Editing a nanobody against a DUF3501 family protein

The target, a DUF3501 family protein from Pseudomonadota (possibly a single domain of it), has this sequence: MSKLSRDDLYSLEKYSELRPGFRAEVMQHKKNRVLQVGPNVTLHFEDRKTMQYQIQEMLRAEKIFDAAGIQDELDAYNPLIPDGTNWKATMMVEFPDIDERKVALGRLIGVEDKTYVQVEGFDKVYPIADEDLERDTEDKTSSVHFLRFELTAEMIAAVKKGANIAVGVEHEHYAHRVDAVAPAMRDSLAADLAAAS

The starting binder is a nanobody of 123 residues: QVQLQESGGGLVQAGGSLRLSCAASGRTEDLQLMGWFRQAPGKEREFVTAIVLEYGATNYADSVKGRFTISRDNAKNTAYLQMNSLKPEDTAVYYCAGGASPLFFKESRFRYWGQGTQVTVSS

In silico complex, binder last:
């Protein structure tokens, strides 16, 4: 999956015209990219379309139209686009009750490292989490994490042939599993992967 | 654009509590992230906490973990910072900040800023 360039983006004027339709298309697309894993963890599997939407919304909201400003946004969001050998997700840990949140965040330290994907017939794949240096080290109380799941060539081939995908969290204080993502989500995730040739 | 207005600052003794509010107005539909930064005299401004408005996901600096709680009321376009067990080291000007992206908590991603409210914790 290729990264975005300035030529891939709509101008502010064009985006203003397209936005209602584009937002609707993105929201429909996200139905197959957002997965709840238990009551408190949501994974947003990012791709080119979700990142273009985030960039275009940022440019609109901040009225950024100069070449350097646009490139800054591209540089910030492009690393979240899958590379053809991986899946990339934003993990959000959510507790509606503030008192529950205070206790839970302390108990869920390291939960991002215990999140996995599993291609049918293969071992679990655990992520490289929060590789952005500006979020480095001791941010154990964050409830937003960036995850990268690297797949082997054999796993990619199996997914392209229709293998189911399981997703879960296996933490001492939080254990949940989706045994097989819905077919539409499976197909959407398969599209992130480059065909072996 | 988005305007942010803090309130609730003041003087409090160590061990005490204070609640800050940040009301957002203007184009609040553009606001996806709200948070708090603080700046002590002679120090760089530092991240305190933030909340993703749609999902309620939060991030806290280690220095305030367990003592400070961010919350929001989306109907009122307001974020709150409950500060408990205050220490003299918490003395600073506290700035409400907002961003258009729910994904990044870097200071540079908070494009909307309030004017700040003074919090002073006496020993």
């Amino acid at each position: 999956m290729s990264k975005l360039s300035r030529d891939d983006l709509y101008s502010l004027e064009k985006y203003s015209e397209l936005r209602p339709g584009f937002r609707a298309e993105v929201m429909q697309h996200k139905k197959n990219r957002v997965l709840q894993v238990g009551p408190n963890v949501t994974l947003h599997f990012e791709d080119r379309k979700t990142m273009q939407y985030q960039i275009q919304e940022m440019l609109r909201a901040e009225k950024i139209f100069d070449a350097a400003g646009i490139q800054d946004e591209l540089d910030a969001y492009n690393p979240l686009i899958p590379d053809g050998t991986n899946w990339k997700a934003t993990m959000m840990v959510e507790f509606p009750d503030i008192d529950e949140r205070k206790v839970a965040l302390g108990r869920l330290i390291g939960v991002e490292d215990k999140t996995y994907v599993q291609v049918e017939g293969f071992d679990k794949v655990y992520p490289i989490a929060d590789e952005d240096l500006e979020r480095d080290t001791e941010d154990k109380t964050s409830s937003v994490h960036f995850l990268r799941f690297e797949l082997t060539a054999e796993m990619i081939a199996a997914v392209k042939k229709g293998a189911n995908i399981a997703v879960g969290v296996e933490h001492e204080h939080y254990a949940h599993r989706v045994d097989a993502v819905a077919p539409a989500m499976r197909d959407s995730l398969a599209a992130d992967l480059a065909a072996a040739s | 654009q988005v305007q942010l207005q803090e309130s609730g600052g003041g003087l409090v003794q160590a061990g005490g509590s204070l609640r800050l509010s940040c009301a957002a107005s203007g184009r609040t539909e553009d606001l996806q992230l709200m948070g708090w930064f603080r700046q002590a005299p002679g120090k760089e401004r530092e991240f305190v906490t933030a909340i993703v408005l749609e999902y309620g996901a939060t991030n806290y600096a280690d220095s305030v973990k367990g003592r400070f709680t961010i919350s929001r009321d989306n109907a009122k376009n307001t974020a709150y910072l409950q500060m408990n067990s205050l220490k003299p080291e918490d003395t600073a000007v506290y700035y409400c900040a907002g961003g258009a992206s729910p994904l990044f908590f870097k200071e540079s991603r908070f494009r909307y800023w309030g004017q700040g409210t003074q919090v002073t914790v006496s020993s």

Residues are numbered sequentially along each chain, not by an antibody scheme. All structures and effects described here come from computation, and none has been measured in an experiment.

The site spans helices and strands. The target's strands present H44, T90, M92, V144 and F146, with the loop residues T141 to S143 leading into V144. Its helices supply the charged R60, E62, E73 and R101, along with M58, A61, A76 and Y77. The nanobody approaches with its three variable loops, CDR1 to CDR3, and part of its framework. Each mutant is made from the incumbent, the best design so far, and is compared with it.

The first mutant combines A100→T and L103→V in CDR3, and the pair is predicted to be tolerated, with no real gain. The binder's A100 only grazes the target's M58, A61 and E62, whereas threonine rests against A61 and E62 and hydrogen-bonds to E62 and, through its backbone, to Q54. At 103, leucine lies against the target's Y77, T90 and F146, and the shorter valine loses Y77. A gain at one position may offset a loss at the other. The incumbent stays.

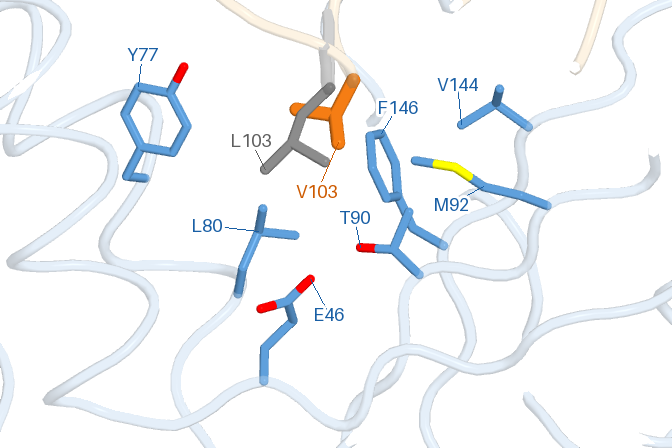
L103→V near the target's Y77, T90 and F146, with the old side chain in gray, the new one in orange and target residues in blue. Dashes in these pictures mark polar contacts in a single prediction; the description keeps to bonds found in a majority of the models.

With Y55→T in CDR2 and R109→L in CDR3, predicted affinity falls sharply. In the incumbent, Y55 lies across the target's H44, M92 and E94, and R109 forms a salt bridge with the target's E73. Threonine lacks the broad ring, and leucine lacks the charge. The mutant cannot be placed on the target with confidence, so there are no new contacts to inspect, and either loss could be responsible.

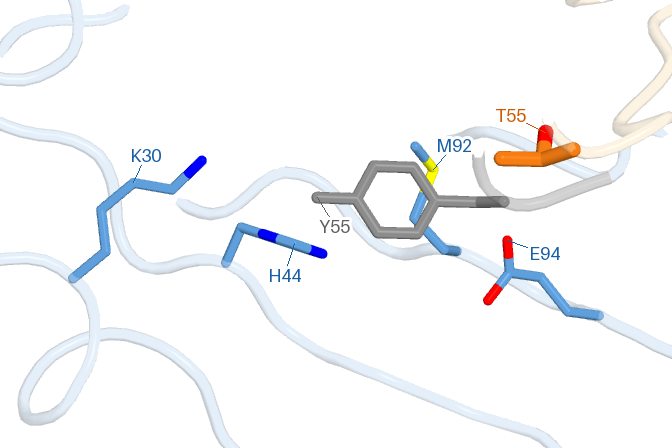
Y55→T, with the target's H44, M92 and E94.

Pairing G56→E in CDR2 with R109→I makes the modelled interaction much weaker. The binder's G56 sits at the edge of contact with the target's R101, so a glutamate might seem well placed, but no reliable complex emerges. Isoleucine, like leucine, cannot pair with the target's E73. Losing that salt bridge is a plausible common cause for this mutant and the previous one, though each carries a second edit.

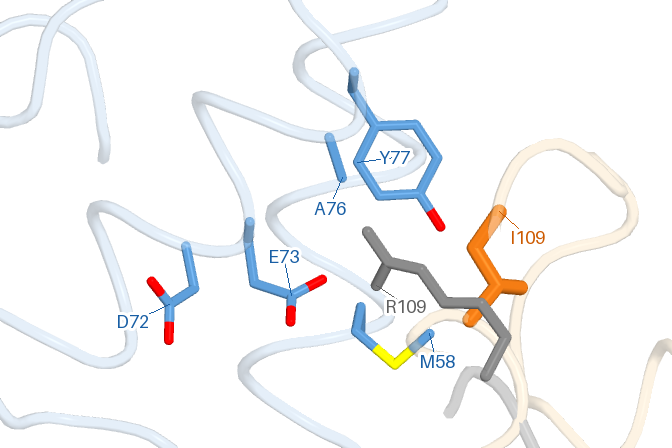
R109→I beside the target's E73, A76 and Y77.

The CDR2 edits Y55→N and T58→E together underperform badly in silico. Asparagine gives up the aromatic surface that Y55 lays on the target's H44 and M92. The binder's T58 leans on the target's R101 and hydrogen-bonds to S143, including a backbone-to-backbone bond like those between strands. Glutamate could in principle keep that bond, but the binding pose is too uncertain to tell which edit does the harm.

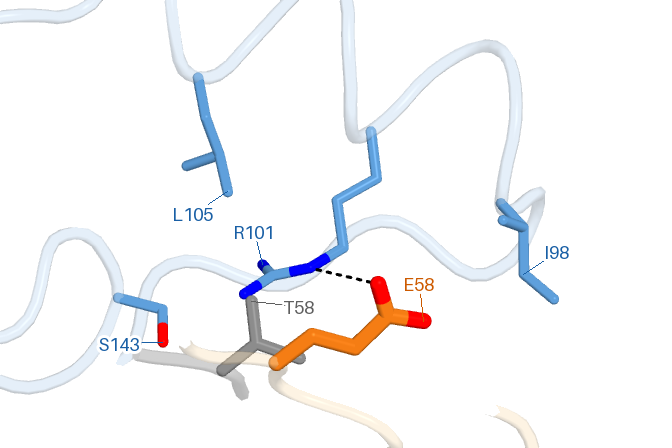
T58→E, with the target's R101, L105 and S143.

Next come S101→G and K106→S in CDR3, and the modelled interface deteriorates severely. The binder's S101 hydrogen-bonds to the target's Y77, while K106 hardly reaches the target's E134. Glycine removes the hydroxyl and adds backbone freedom, which may unsettle the loop. Lysine could also matter in ways its faint contact does not reveal, and there is no trustworthy pose to decide between them.

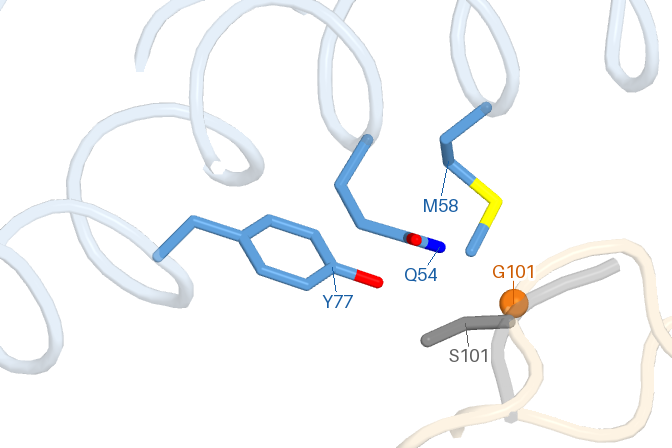
S101→G near the target's Q54, M58 and Y77.

A57→N, a lone edit in CDR2, is predicted to be highly damaging. The alanine's methyl group nestles against the target's M92 and S143, and with asparagine the complex no longer takes a well-defined form. Here the effect belongs to one position. The likely reading is that a larger, polar amide fits poorly where the loop runs so close to the target.

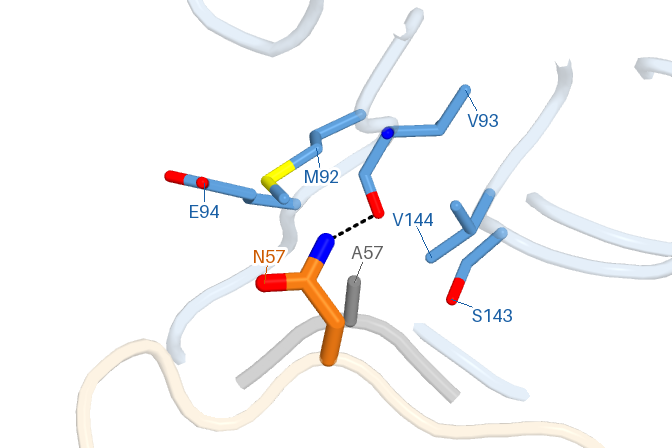
A57→N among the target's M92, S143 and V144.

When R27→Q in CDR1 accompanies A100→F, predicted affinity drops steeply. The binder's R27 lies near the target's R60, so glutamine ought to relieve some repulsion, yet no dependable pose results. Position 100 accepted threonine earlier, and a phenyl ring may simply be too large for the space by the target's M58, A61 and E62. That remains an inference, because the edits are not separated.

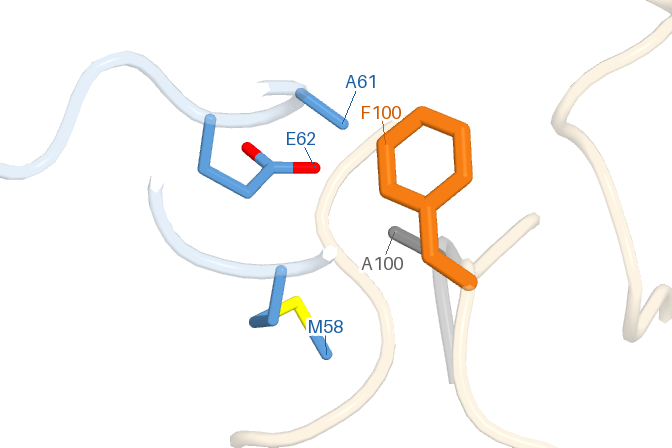
A100→F, with the target's M58, A61 and E62.

The mutant with D30→S in CDR1 and R111→S in CDR3 outperforms the incumbent in silico. Both edits trade a salt bridge for a hydrogen bond, position 30 with the target's R60 and position 111 with the target's E62. S30 loses the aspartate's contact with the target's A61, while S111 gains one there.

Other contacts shift too. The binder's E29 and R72 form salt bridges with the target's R19 and E94 respectively, and the binder's S101 bonds to the target's Q54, while some packing on the target's A76, R101 and K102 is lost. Smaller side chains may let the nanobody settle differently, but this comparison cannot credit either serine. Both are carried into the new incumbent.

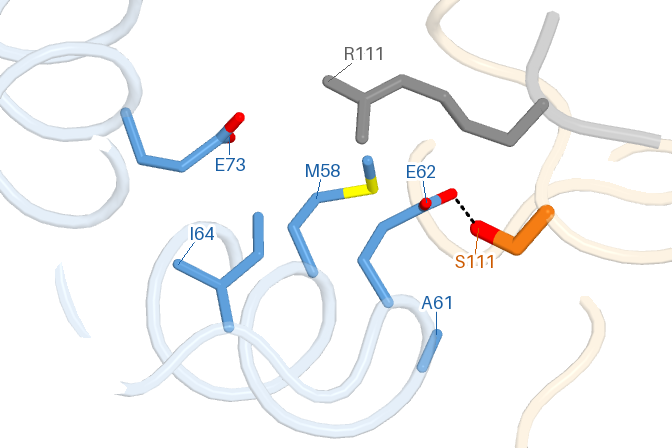
R111→S beside the target's A61, E62 and E73.

With Y55→W and S101→L, the modelled interaction gets far weaker. In this incumbent Y55 covers the target's T42, H44 and M92, and S101 touches the target's M58 while hydrogen-bonding to Q54 and Y77. Tryptophan stays aromatic but needs more room, and leucine adds bulk while removing the hydroxyl. Either could disturb a close fit, and no credible complex is available to show which.

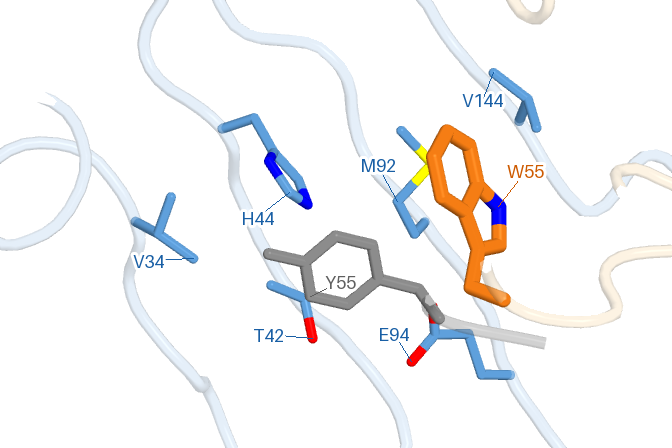
Y55→W against the target's T42, H44 and M92.

E29→Y in CDR1 together with R109→K underperforms in silico. Tyrosine replaces the salt bridge to the target's R19 with a hydrogen bond and packing. Lysine keeps the bridge to the target's E73 and touches M58, but loses the one that arginine makes to E134 in this incumbent. The binder's R72 also parts from the target's E94. The setback is milder than with the uncharged replacements at 109, which fits a need for positive charge there, although the partner edits differ.

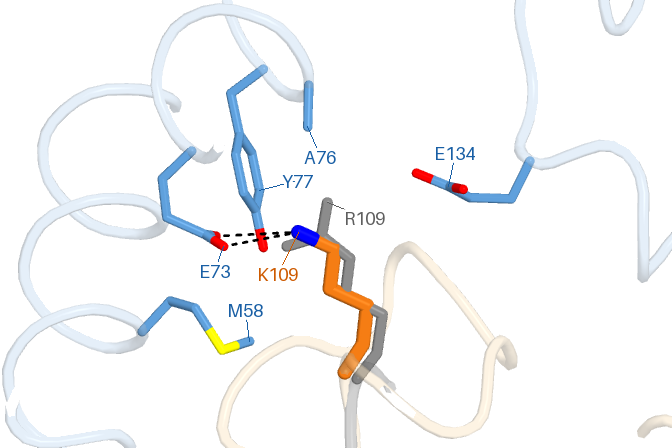
R109→K, with the target's M58, E73 and E134.

S111→R alone restores the original arginine, and predicted affinity falls a long way. Serine fits against the target's A61 and E62 and hydrogen-bonds to E62. Arginine still touches E62 but now pairs with E73. Although packing on the target's R101 and L105 returns, the binder's E29, S30 and R72 lose their polar links to the target's R19, R60 and E94. The long side chain appears to shift the whole nanobody, which suggests that S111 drove the earlier gain. Serine stays.

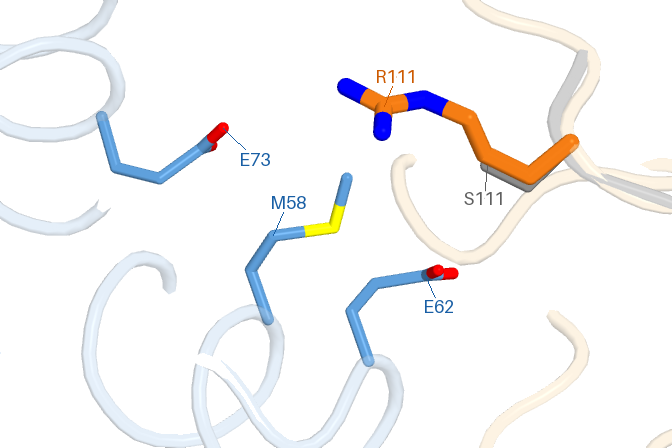
S111→R near the target's M58, E62 and E73, with the old binder overlaid on the new pose.

Combining V52→I in CDR2 with P102→N in CDR3 is predicted to be advantageous. Both original residues rest on the target's M92. Afterwards, isoleucine only brushes the target's V144, and asparagine hydrogen-bonds to the target's Q54. The binder's S30 and F104 gain packing on the target's A61 and A76 respectively, while its A57 leaves M92 and S143 and its E29 leaves R19. The new hydrogen bond, or a loop freed from proline's constraint, may help, but the mixed contacts give no clear explanation. Both edits enter the incumbent.

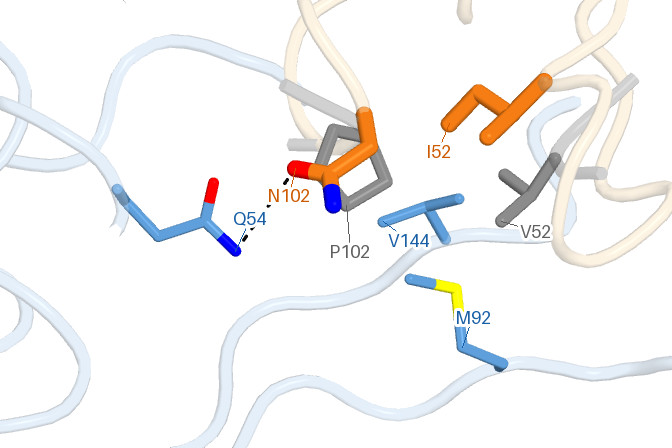
P102→N and V52→I, with the target's Q54, M92 and V144.

With S30→D, another return to a starting residue, the modelled interface improves. Serine by now only rests against the target's A61. Aspartate keeps that contact and restores the salt bridge to the target's R60, and the backbone of the binder's A100 gains a hydrogen bond to the target's E62. An acid evidently suits this basic spot, and the earlier D30→S may have been a cost hidden by its partner edit. D30 is carried forward.

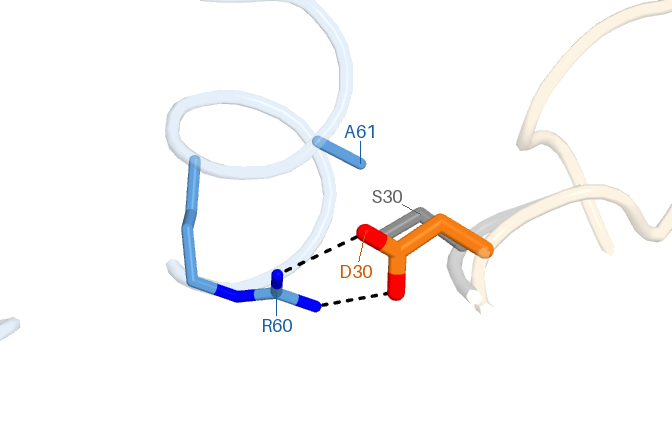
S30→D beside the target's R60 and A61.

Y55→S with F105→H in CDR3 makes the modelled interaction much weaker. Serine strips away the ring that lies on the target's H44 and M92, and histidine puts a smaller, more polar ring where phenylalanine meets the target's V144. Both edits plausibly erode nonpolar packing, but the mutant has no convincing pose from which to apportion the loss.

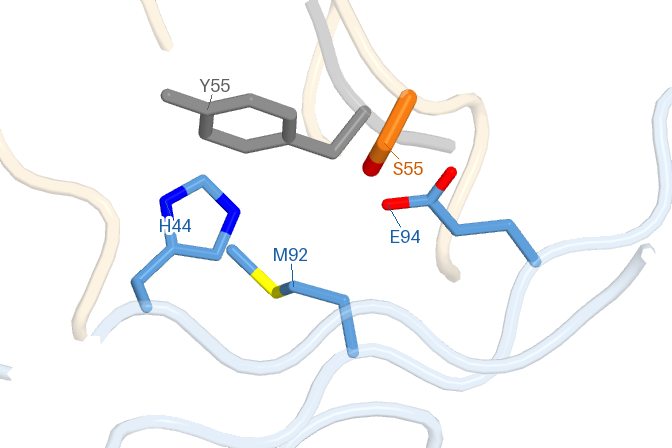
Y55→S, with the target's H44, M92 and E94.

T58→H on its own is predicted to be tolerated, leaving affinity about level. Histidine preserves the backbone hydrogen bonds to the target's S143 and adds packing on its R101, L105 and S143. The extra contacts bring no benefit, so this position seems to contribute mainly through its backbone. The earlier mutant containing T58→E may have suffered from the acid or from losing Y55. The incumbent keeps threonine.

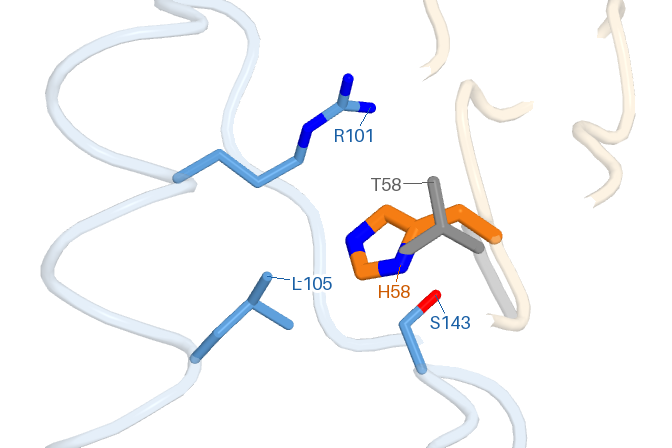
T58→H among the target's R101, L105 and S143.

After G56→L, predicted affinity is essentially unchanged. Glycine barely reaches the target's R101, and leucine merely skims R101 and P96, while the binder's I70 loses its backbone hydrogen bond to R101. There seems to be room here but little to grip. Since glycine is not required, bulk alone is an unlikely explanation for the earlier result with G56→E and R109→I. This edit is not kept.

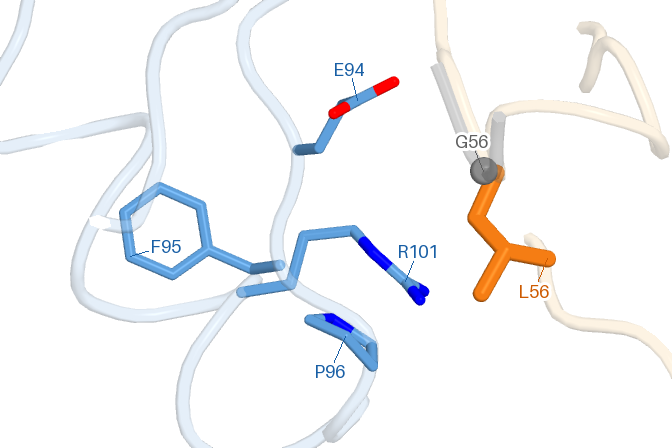
G56→L near the target's P96 and R101.

The CDR3 pair S101→I and F105→L is predicted to be severely damaging, and yields no reliable complex. In this incumbent the binder's S101 only grazes the target's M58, so a lost hydrogen bond cannot be the explanation. The branched isoleucine may crowd the loop, or leucine may cover the target's V144 less well than a flat phenyl ring does.

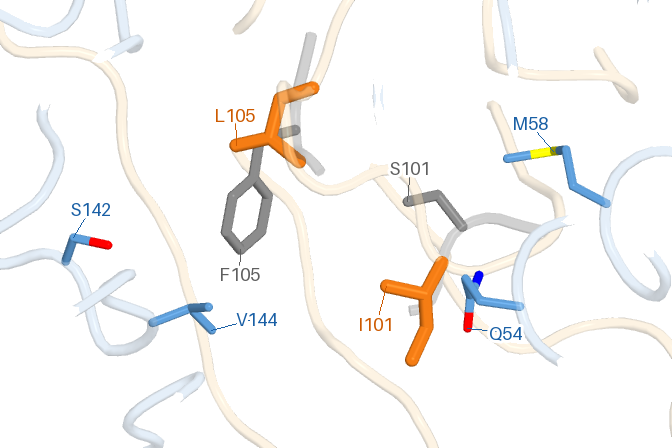
S101→I and F105→L, with the target's Q54, M58 and V144.

The best design overall is the incumbent established by S30→D: QVQLQESGGGLVQAGGSLRLSCAASGRTEDLQLMGWFRQAPGKEREFVTAIILEYGATNYADSVKGRFTISRDNAKNTAYLQMNSLKPEDTAVYYCAGGASNLFFKESRFSYWGQGTQVTVSS

It differs from the start by V52→I, P102→N and R111→S, since position 30 has returned to aspartate. It outperforms the starting nanobody in silico by a wide margin, and its interface is modelled with confidence.

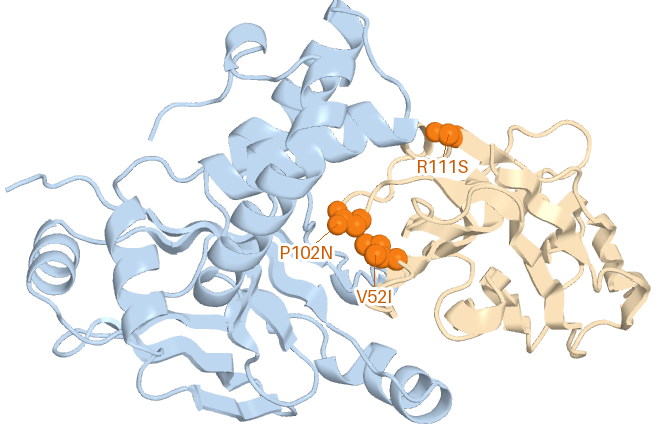
The whole final complex, with the target in pale blue, the binder in pale orange and side chains that differ from the start as orange spheres.

The predictions favor a binder that covers the target's nonpolar patches with aromatic and hydrophobic side chains. The binder's L103 and F104 lie on the target's Y77 and F146, its F105 on V144, and its Y55 on H44 and M92. Every mutant replacing Y55 or F105 fares far worse, although always with a second edit. Alongside these, the backbones of the binder's T58 and Y60 pair with the target's S143 and T141, and side-chain changes to histidine at 58 or leucine at 56 add nothing.

Around this core, the predictions favor an aspartate at binder position 30 for the target's R60, an arginine at 109 for E73, and a small serine at 111 for E62. I52 and N102 are favored as a pair. The clearest things to avoid are arginine at 111 and asparagine in place of the small A57. On the weaker evidence of paired edits, also avoid a large ring at 100, glycine or bulky hydrophobic residues in place of S101, and loss of the positive charge at 109.